A helix-borne leucine lies at the heart of this site on the bacterial endoribonuclease VapD, and all three binding loops of the starting nanobody touch it.

Target: MYAISFDLDTEQLKQQYPNDSWQNAYDDIRKELMPLGFTWQQGSVYFGDENMNAVKCVLAAQVLSKAYPWFKSSVRDIRMLRIEDINDLSPAL

Starting nanobody: QLQLVESGGGLVQAGGSMRLSCAASRNSPLPLMGWHRQAPGKQRELVAKIFFEIISYADSVKGRFTISRDNTKNTVYLQMNSLKVEDTAVYYCAALDVEDGDYYWGQGTQVTVSS

The two are predicted to dock like this:
Amino acid sequence: MYAISFDLDTEQLKQQYPNDSWQNAYDDIRKELMPLGFTWQQGSVYFGDENMNAVKCVLAAQVLSKAYPWFKSSVRDIRMLRIEDINDLSPAL
Amino acid sequence: QLQLVESGGGLVQAGGSMRLSCAASRNSPLPLMGWHRQAPGKQRELVAKIFFEIISYADSVKGRFTISRDNTKNTVYLQMNSLKVEDTAVYYCAALDVEDGDYYWGQGTQVTVSS
């Protein structure tokens, strides 16, 4: 399974976002990623569907970069993760 | 440089149907193609999108519009049924060209739905 994880530099985001409502950037990103087969998990982590692959992840990042001029300058880190297994740790608590 | 040519727009009565077509100038793979629209005084919005096998629709058009494509012709279609006056807009074809990583837009085609 593939996931996209990113971390925004909030100081850069505040400077680059086109208005004072810079926190809307997170909703903007969700609206762009979900039609491409991603599901929001928590924070800035998006899981791909069962047919997600590395090419689709790269293209999704390009879509974000082209859709929002503030995205590239505000991203501190963005990674594609290949996840072998997902295990719920709630039973261990 | 990719060029997209829309066709099929025009005037239609409410409740009617219309089919839009968008042909790409290159016969290369286009894994992301779709339709957006912009009504007077409104922001451009997604209508329908094909990303590989994933098809997505705006809530306002689900059940009425169908996106499809012919990969042999690099052509995407939008079948619009049960048209409403609020569907009146300029409809834009869009595609991502994987060779240069750029998004391309057509010139737009006017769809006008009369009551």

Every structure and effect on binding here is a computed estimate, not a measurement. Numbering is sequential along each chain, with no antibody scheme. Each step edits the reference, the best nanobody so far, and only edits that improve on it carry forward.

## Step 1: I54->R/S56->A

In CDR2, I54 grazes target P35, L36, G37 and D49, while S56 rests on P35 and hydrogen-bonds to its backbone. Which is predicted to bind more tightly, this variant or the starting reference?

Prediction: The variant, by far, and it becomes the reference. R54 forms a salt bridge with target D49, hydrogen-bonds to the P35 backbone and lies against L36 and G37. A56 keeps only the packing, while binder L46 and Y103 gain contact with target P35 and K66, respectively. Arginine's reach and charge plausibly help, though neither edit is isolated.

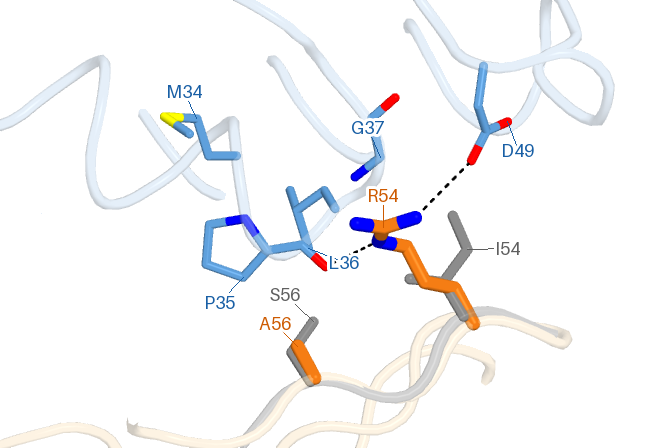
I54->R/S56->A, with old side chains in gray, new ones in orange, and target P35, L36, G37 and D49 in blue. The close-ups each come from a single predicted structure, whose polar contacts are dashed; a bond that most other predictions lack is treated as absent in the text.

## Step 2: P31->F

P31 in CDR1 lightly touches target L59. True or false: P31->F would boost predicted affinity.

Prediction: False; expected affinity drops sharply. The model cannot place the binder reliably, so contacts offer no explanation. The loop may need proline's compactness or rigidity.

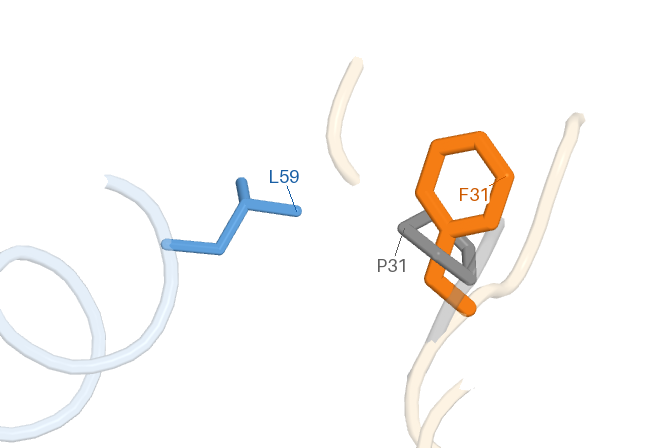
P31->F beside target L59.

## Step 3: K49->N/G101->I

K49 in CDR2 brushes target E32 and L36, and G101 in CDR3 brushes target Q62 and K66. How does this variant fare against the reference?

Prediction: It fares better, and both edits carry forward. N49 only skims target P35 and L36, while I101 settles against target Q62. The added side chain may bury more surface, but either edit could be responsible.

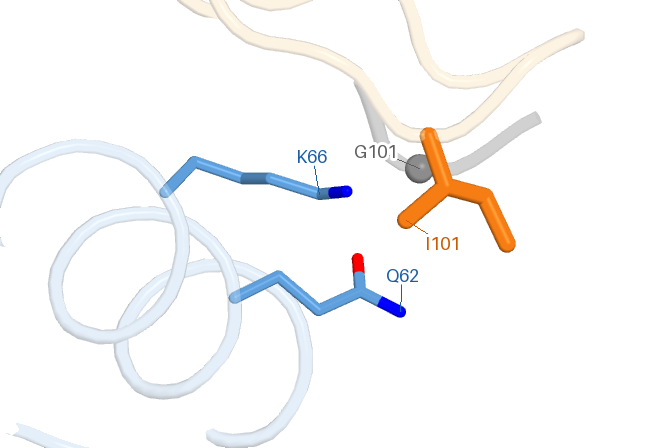
G101->I with target Q62 and K66.

## Step 4: L32->Y/F51->Y

L32 in CDR1 rests on target L36, and F51 in CDR2 lies against target L36, K56 and L59. Is this pair neutral for predicted binding?

Prediction: No, it is detrimental. Those contacts persist, Y32 and binder Y103 reach target V63, and Y51 hydrogen-bonds to the backbone of target K56 and A60. The added contacts do not explain the loss; burying hydroxyl groups may cost more than it returns.

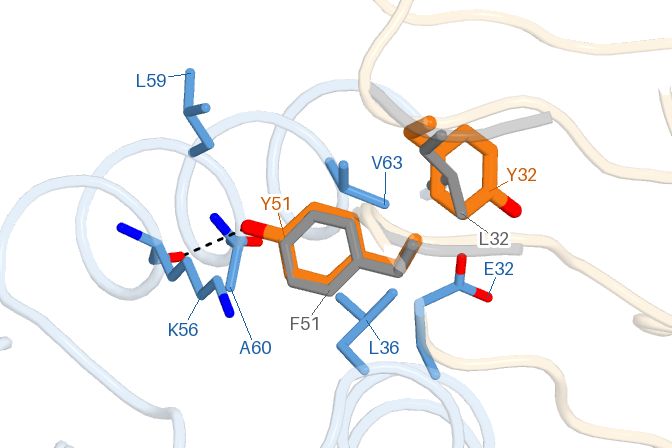
L32->Y/F51->Y among target L36, K56, L59, A60 and V63.

## Step 5: F52->L/R54->K

In CDR2, F52 leans on target K56 and L59, while R54 spans target P35 to G37 and pairs with D49. Which is expected to bind more tightly, variant or reference?

Prediction: The reference, by a wide margin. No dependable binding arrangement emerges. Hydrophobicity and charge are preserved, so the aromatic ring, arginine's forked hydrogen-bonding tip, or both may matter.

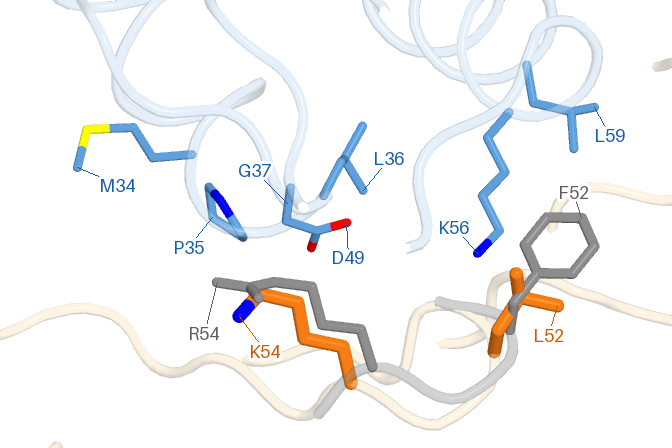
F52->L/R54->K with target P35, D49, K56 and L59.

## Step 6: L96->I

L96 in CDR3 sits against target L59. True or false: L96->I would raise computed affinity.

Prediction: False; computed affinity goes down. I96 still meets target L59, but binder L32 loses target L36. Branching nearer the backbone may disturb the neighboring packing.

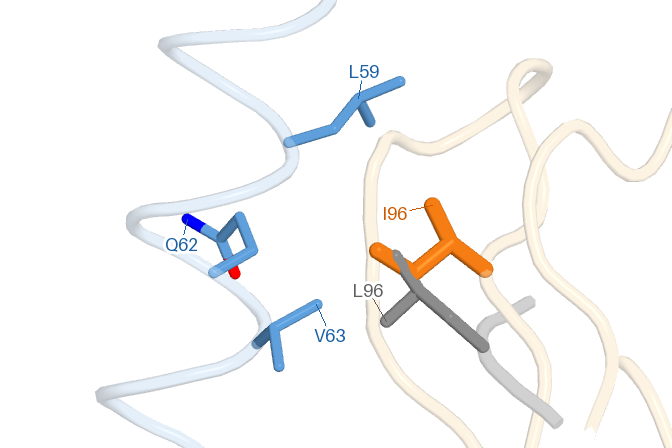
L96->I near target L59, Q62 and V63.

## Step 7: N49->I

Binder N49 makes only glancing contact with target P35 and L36. How does N49->I compare with the reference?

Prediction: It fares worse. I49 is equally peripheral, and binder L32 loses target L36. The hydrophobic side chain apparently finds little to bury itself against.

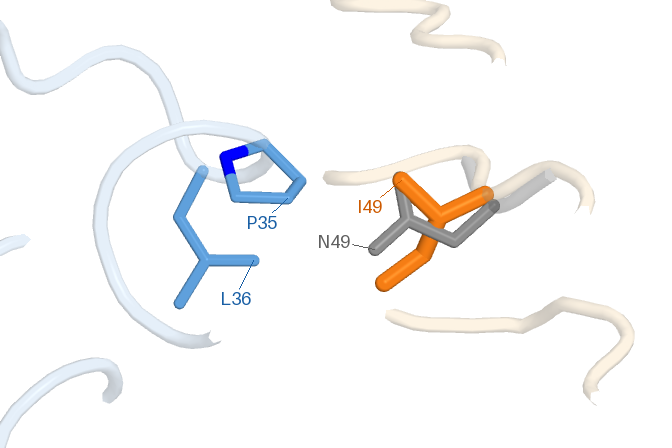
N49->I beside target P35 and L36.

## Step 8: E53->L/R54->L

E53 in CDR2 hydrogen-bonds to target N51 and forms a salt bridge with target K56. Its neighbor R54 holds target D49 and the P35 backbone. Are two leucines here neutral for modelled binding?

Prediction: No, they are strongly detrimental. L53 makes no lasting contact, and L54 keeps only target L36. Losing the charge pairs and hydrogen bonds is the likely cause.

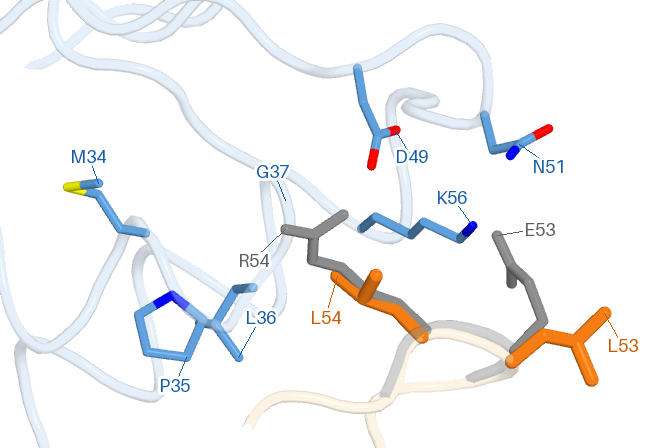
E53->L/R54->L with target P35, L36, D49, N51 and K56.

## Step 9: L32->I/L96->T

Binder L32 and L96 rest on target L36 and L59, respectively. Does the variant or the reference have the tighter predicted binding?

Prediction: The reference, by far. I32 merely grazes target L59 and V63, T96 grazes L59, and binder F51 loses L59. In the framework, H36 gains a hydrogen bond to target E32, and Q43 meets target Y17 and P18. These additions seemingly cannot offset a loosened hydrophobic center.

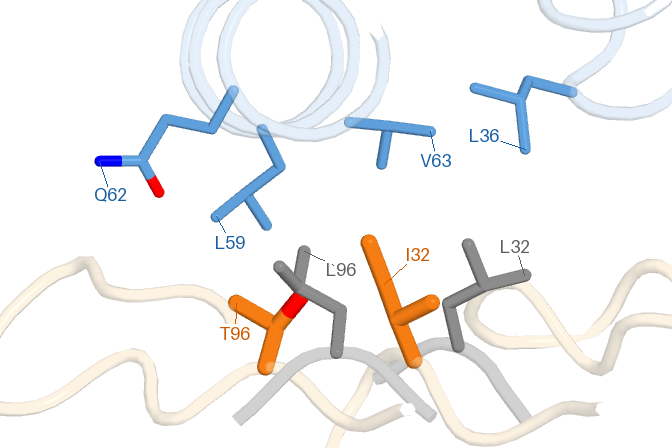
L32->I/L96->T among target L36, L59, Q62 and V63.

## Step 10: N49->K/D102->E

Binder N49 skims target P35 and L36, and D102 in CDR3 just reaches target K66. True or false: these edits would boost expected affinity.

Prediction: False; expected affinity falls. E102 forms a salt bridge with target K66 and K49 adds a faint touch on target E32, but binder L96 loses target L59. A charge pair may be poor compensation for hydrophobic packing, though the blame cannot be assigned to one edit.

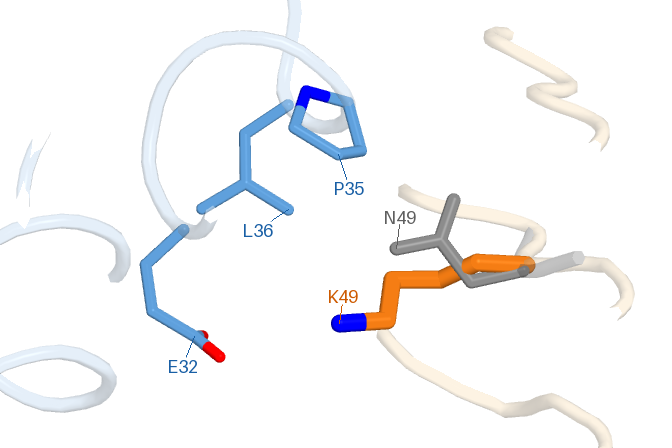
N49->K near target E32, P35 and L36.

## Step 11: R54->W

Binder R54 pairs with target D49, bonds to the P35 backbone and covers L36 and G37. How does R54->W fare against the reference?

Prediction: It fares worse. W54 spreads over target L36, G37, D49, N51, M52 and K56 and hydrogen-bonds to D49. Binder F51 trades target K56 for A60, and binder L32 loses target L36. Bulk seems unable to replace the salt bridge and backbone bond.

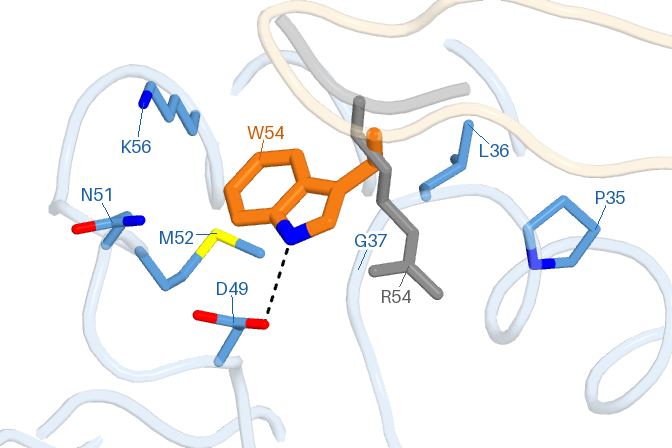
R54->W with target L36, G37, D49, N51, M52 and K56.

## Step 12: Y103->E

Y103 in CDR3 lies against target K66. Is Y103->E neutral as far as predicted binding goes?

Prediction: No, it is highly detrimental, and the binder's placement becomes uncertain. Although glutamate could pair with lysine, the ring's packing or its support of the loop may count for more.

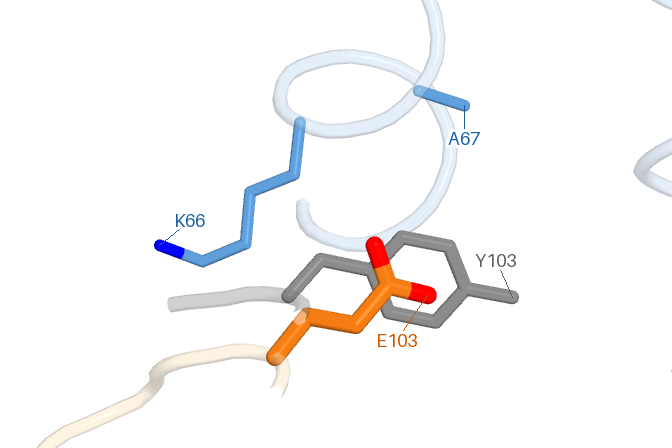
Y103->E beside target K66 and A67.

## Step 13: A56->S/Y103->L

Binder A56 touches target P35, and binder Y103 touches target K66. Which is modelled to bind more tightly, variant or reference?

Prediction: The reference. S56 regains its hydrogen bond to the target P35 backbone, and L103 contacts target K66 and A67. These contacts leave the decline unexplained.

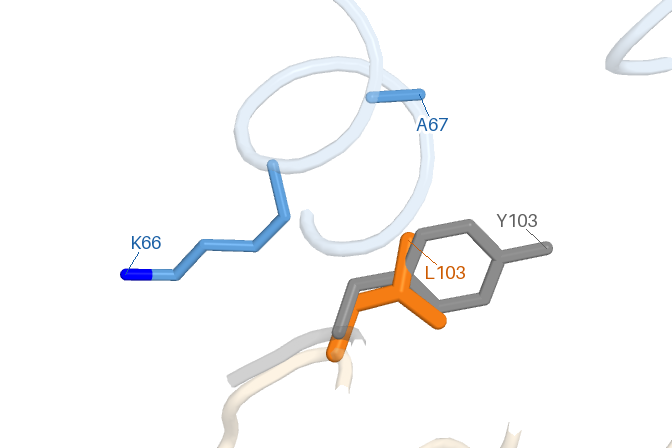
Y103->L beside target K66 and A67.

## Step 14: E53->P/E99->A

Binder E53 engages target N51 and K56, whereas E99 in CDR3 has no stable partner on the target. True or false: this pair would raise predicted affinity.

Prediction: False; predicted affinity falls steeply, and no trustworthy complex emerges. Proline removes a salt-bridging group and may distort CDR2, although E99->A could contribute too.

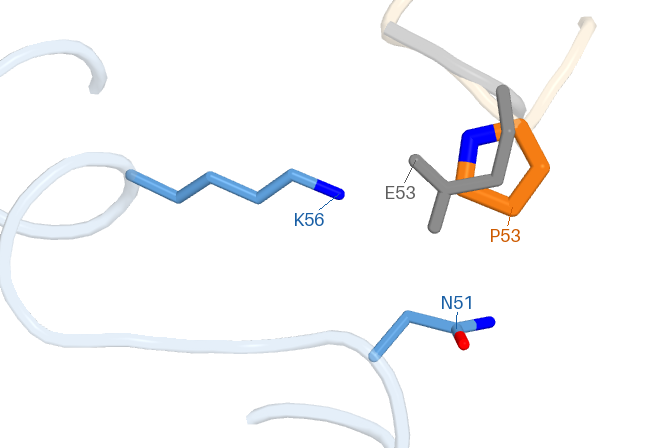
E53->P with target N51 and K56.

## Step 15: N49->K/A56->S

Binder N49 brushes target P35 and L36, and binder A56 rests on P35. How does restoring both starting residues fare against the reference?

Prediction: It fares worse. K49 grazes target E32, P35 and L36, and S56 hydrogen-bonds to the P35 backbone. The contacts show no clear cause; one or both polar groups may shed water for too little return.

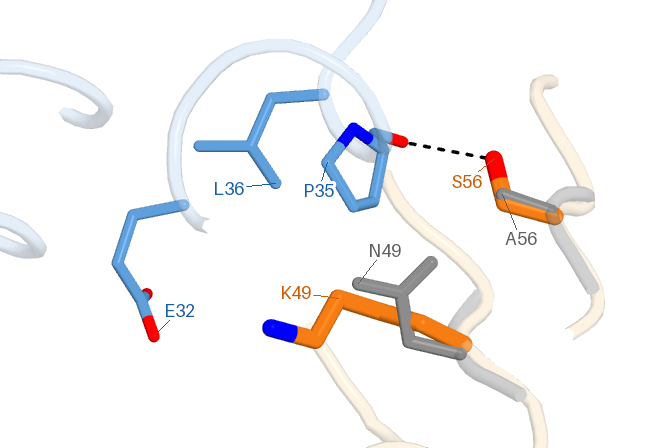
N49->K/A56->S near target E32, P35 and L36.

## Step 16: N49->K/R54->S

Binder N49 sits at the fringe of target P35 and L36, while binder R54 grips target D49 and P35 to G37. Is this change neutral for computed binding?

Prediction: No, it is severely detrimental. K49 stays marginal, and S54 offers only a hydrogen bond to target D49. Binder P31 and L96 lose target L59, and binder Y103 loses target K66. Removing arginine's anchor may loosen distant parts of the interface, with lysine's share unknown.

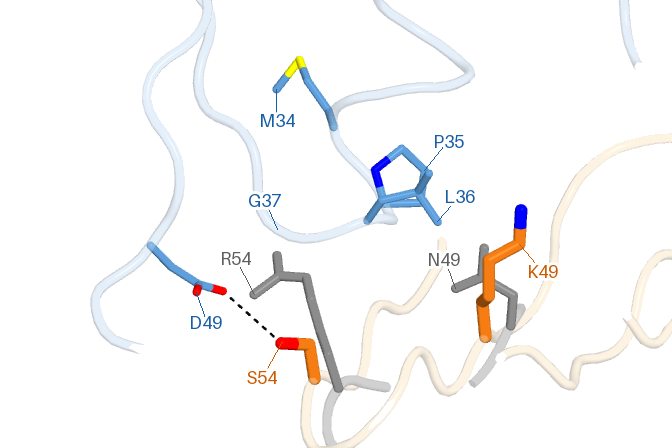
N49->K/R54->S with target P35, L36, G37 and D49.

## Step 17: L96->W

Binder L96 presses against target L59. Which is predicted to bind more tightly, L96->W or the reference?

Prediction: The variant, which becomes the reference. W96 leaves target L59 for Q62, V63 and K66. Binder D102 settles against target K66, while binder Y103 moves from K66 to V63. The broad ring probably covers this helix face more fully than leucine can.

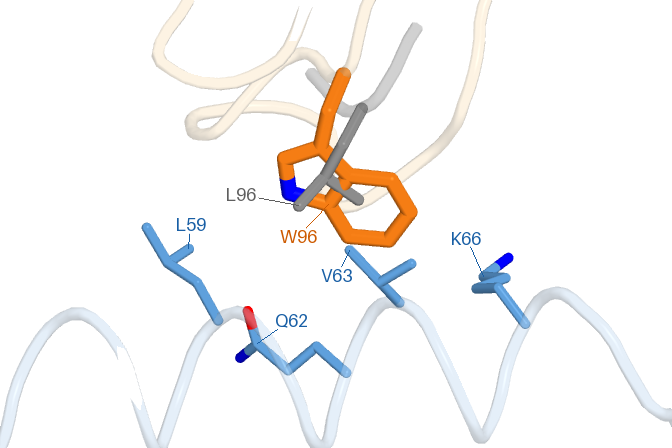
L96->W among target L59, Q62, V63 and K66.

## Step 18: N49->F/F52->E

Binder N49 grazes target P35 and L36, and binder F52 covers target K56 and L59. True or false: these edits would boost modelled affinity.

Prediction: False; modelled affinity drops sharply. E52 forms a salt bridge with target K56 but leaves L59, and F49 only brushes target E32 and P35. The binder shifts: W96 gains target L59, but L32, L46 and E53 lose their holds on target L36, P35 and N51, respectively. Lost aromatic packing is a plausible cause, though not an isolated one.

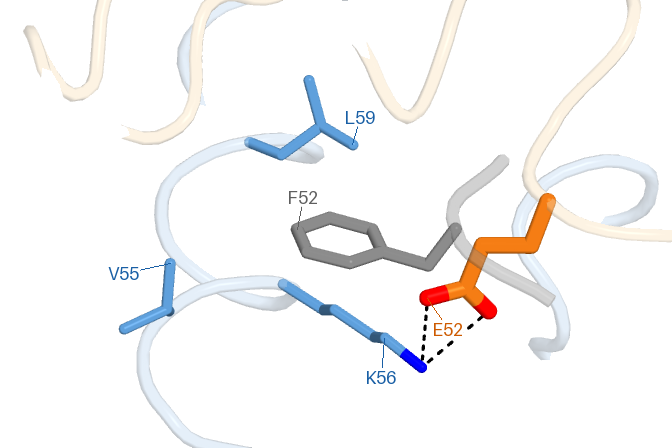
F52->E with target V55, K56 and L59.

## What this target wants

The best design comes from step 17, carries K49->N/I54->R/S56->A/L96->W/G101->I, and ranks far above the start, with a confidently predicted interface.

Final nanobody: QLQLVESGGGLVQAGGSMRLSCAASRNSPLPLMGWHRQAPGKQRELVANIFFERIAYADSVKGRFTISRDNTKNTVYLQMNSLKVEDTAVYYCAAWDVEDIDYYWGQGTQVTVSS

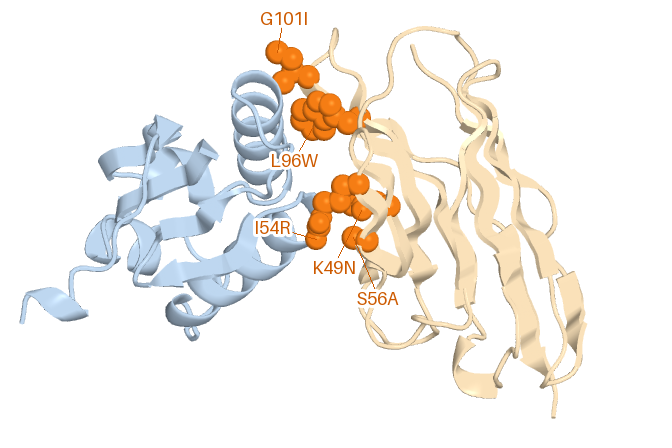
The final complex, with the target pale blue, the binder pale orange, and side chains that differ from the start as orange spheres.

The predictions favor a hydrophobic center, with binder P31, L32, F51 and F52 covering target L36, K56, L59 and V63. Beside it they favor complementary charges: binder E53 for target K56 and N51, and binder R54 for target D49. In CDR3 they prefer large side chains, with W96, I101 and Y103 joining D102 along target Q62, V63 and K66. Near target P35, which framework L46 also touches, they lean toward the modest, uncharged binder residues N49 and A56. Several of these preferences rest on paired edits and are less certain.

The predictions disfavor phenylalanine at binder position 31, beta-branched residues at 96, glutamate at 103, and every variant tried that replaces R54. They also discourage trading central packing for an extra salt bridge or hydrogen bond.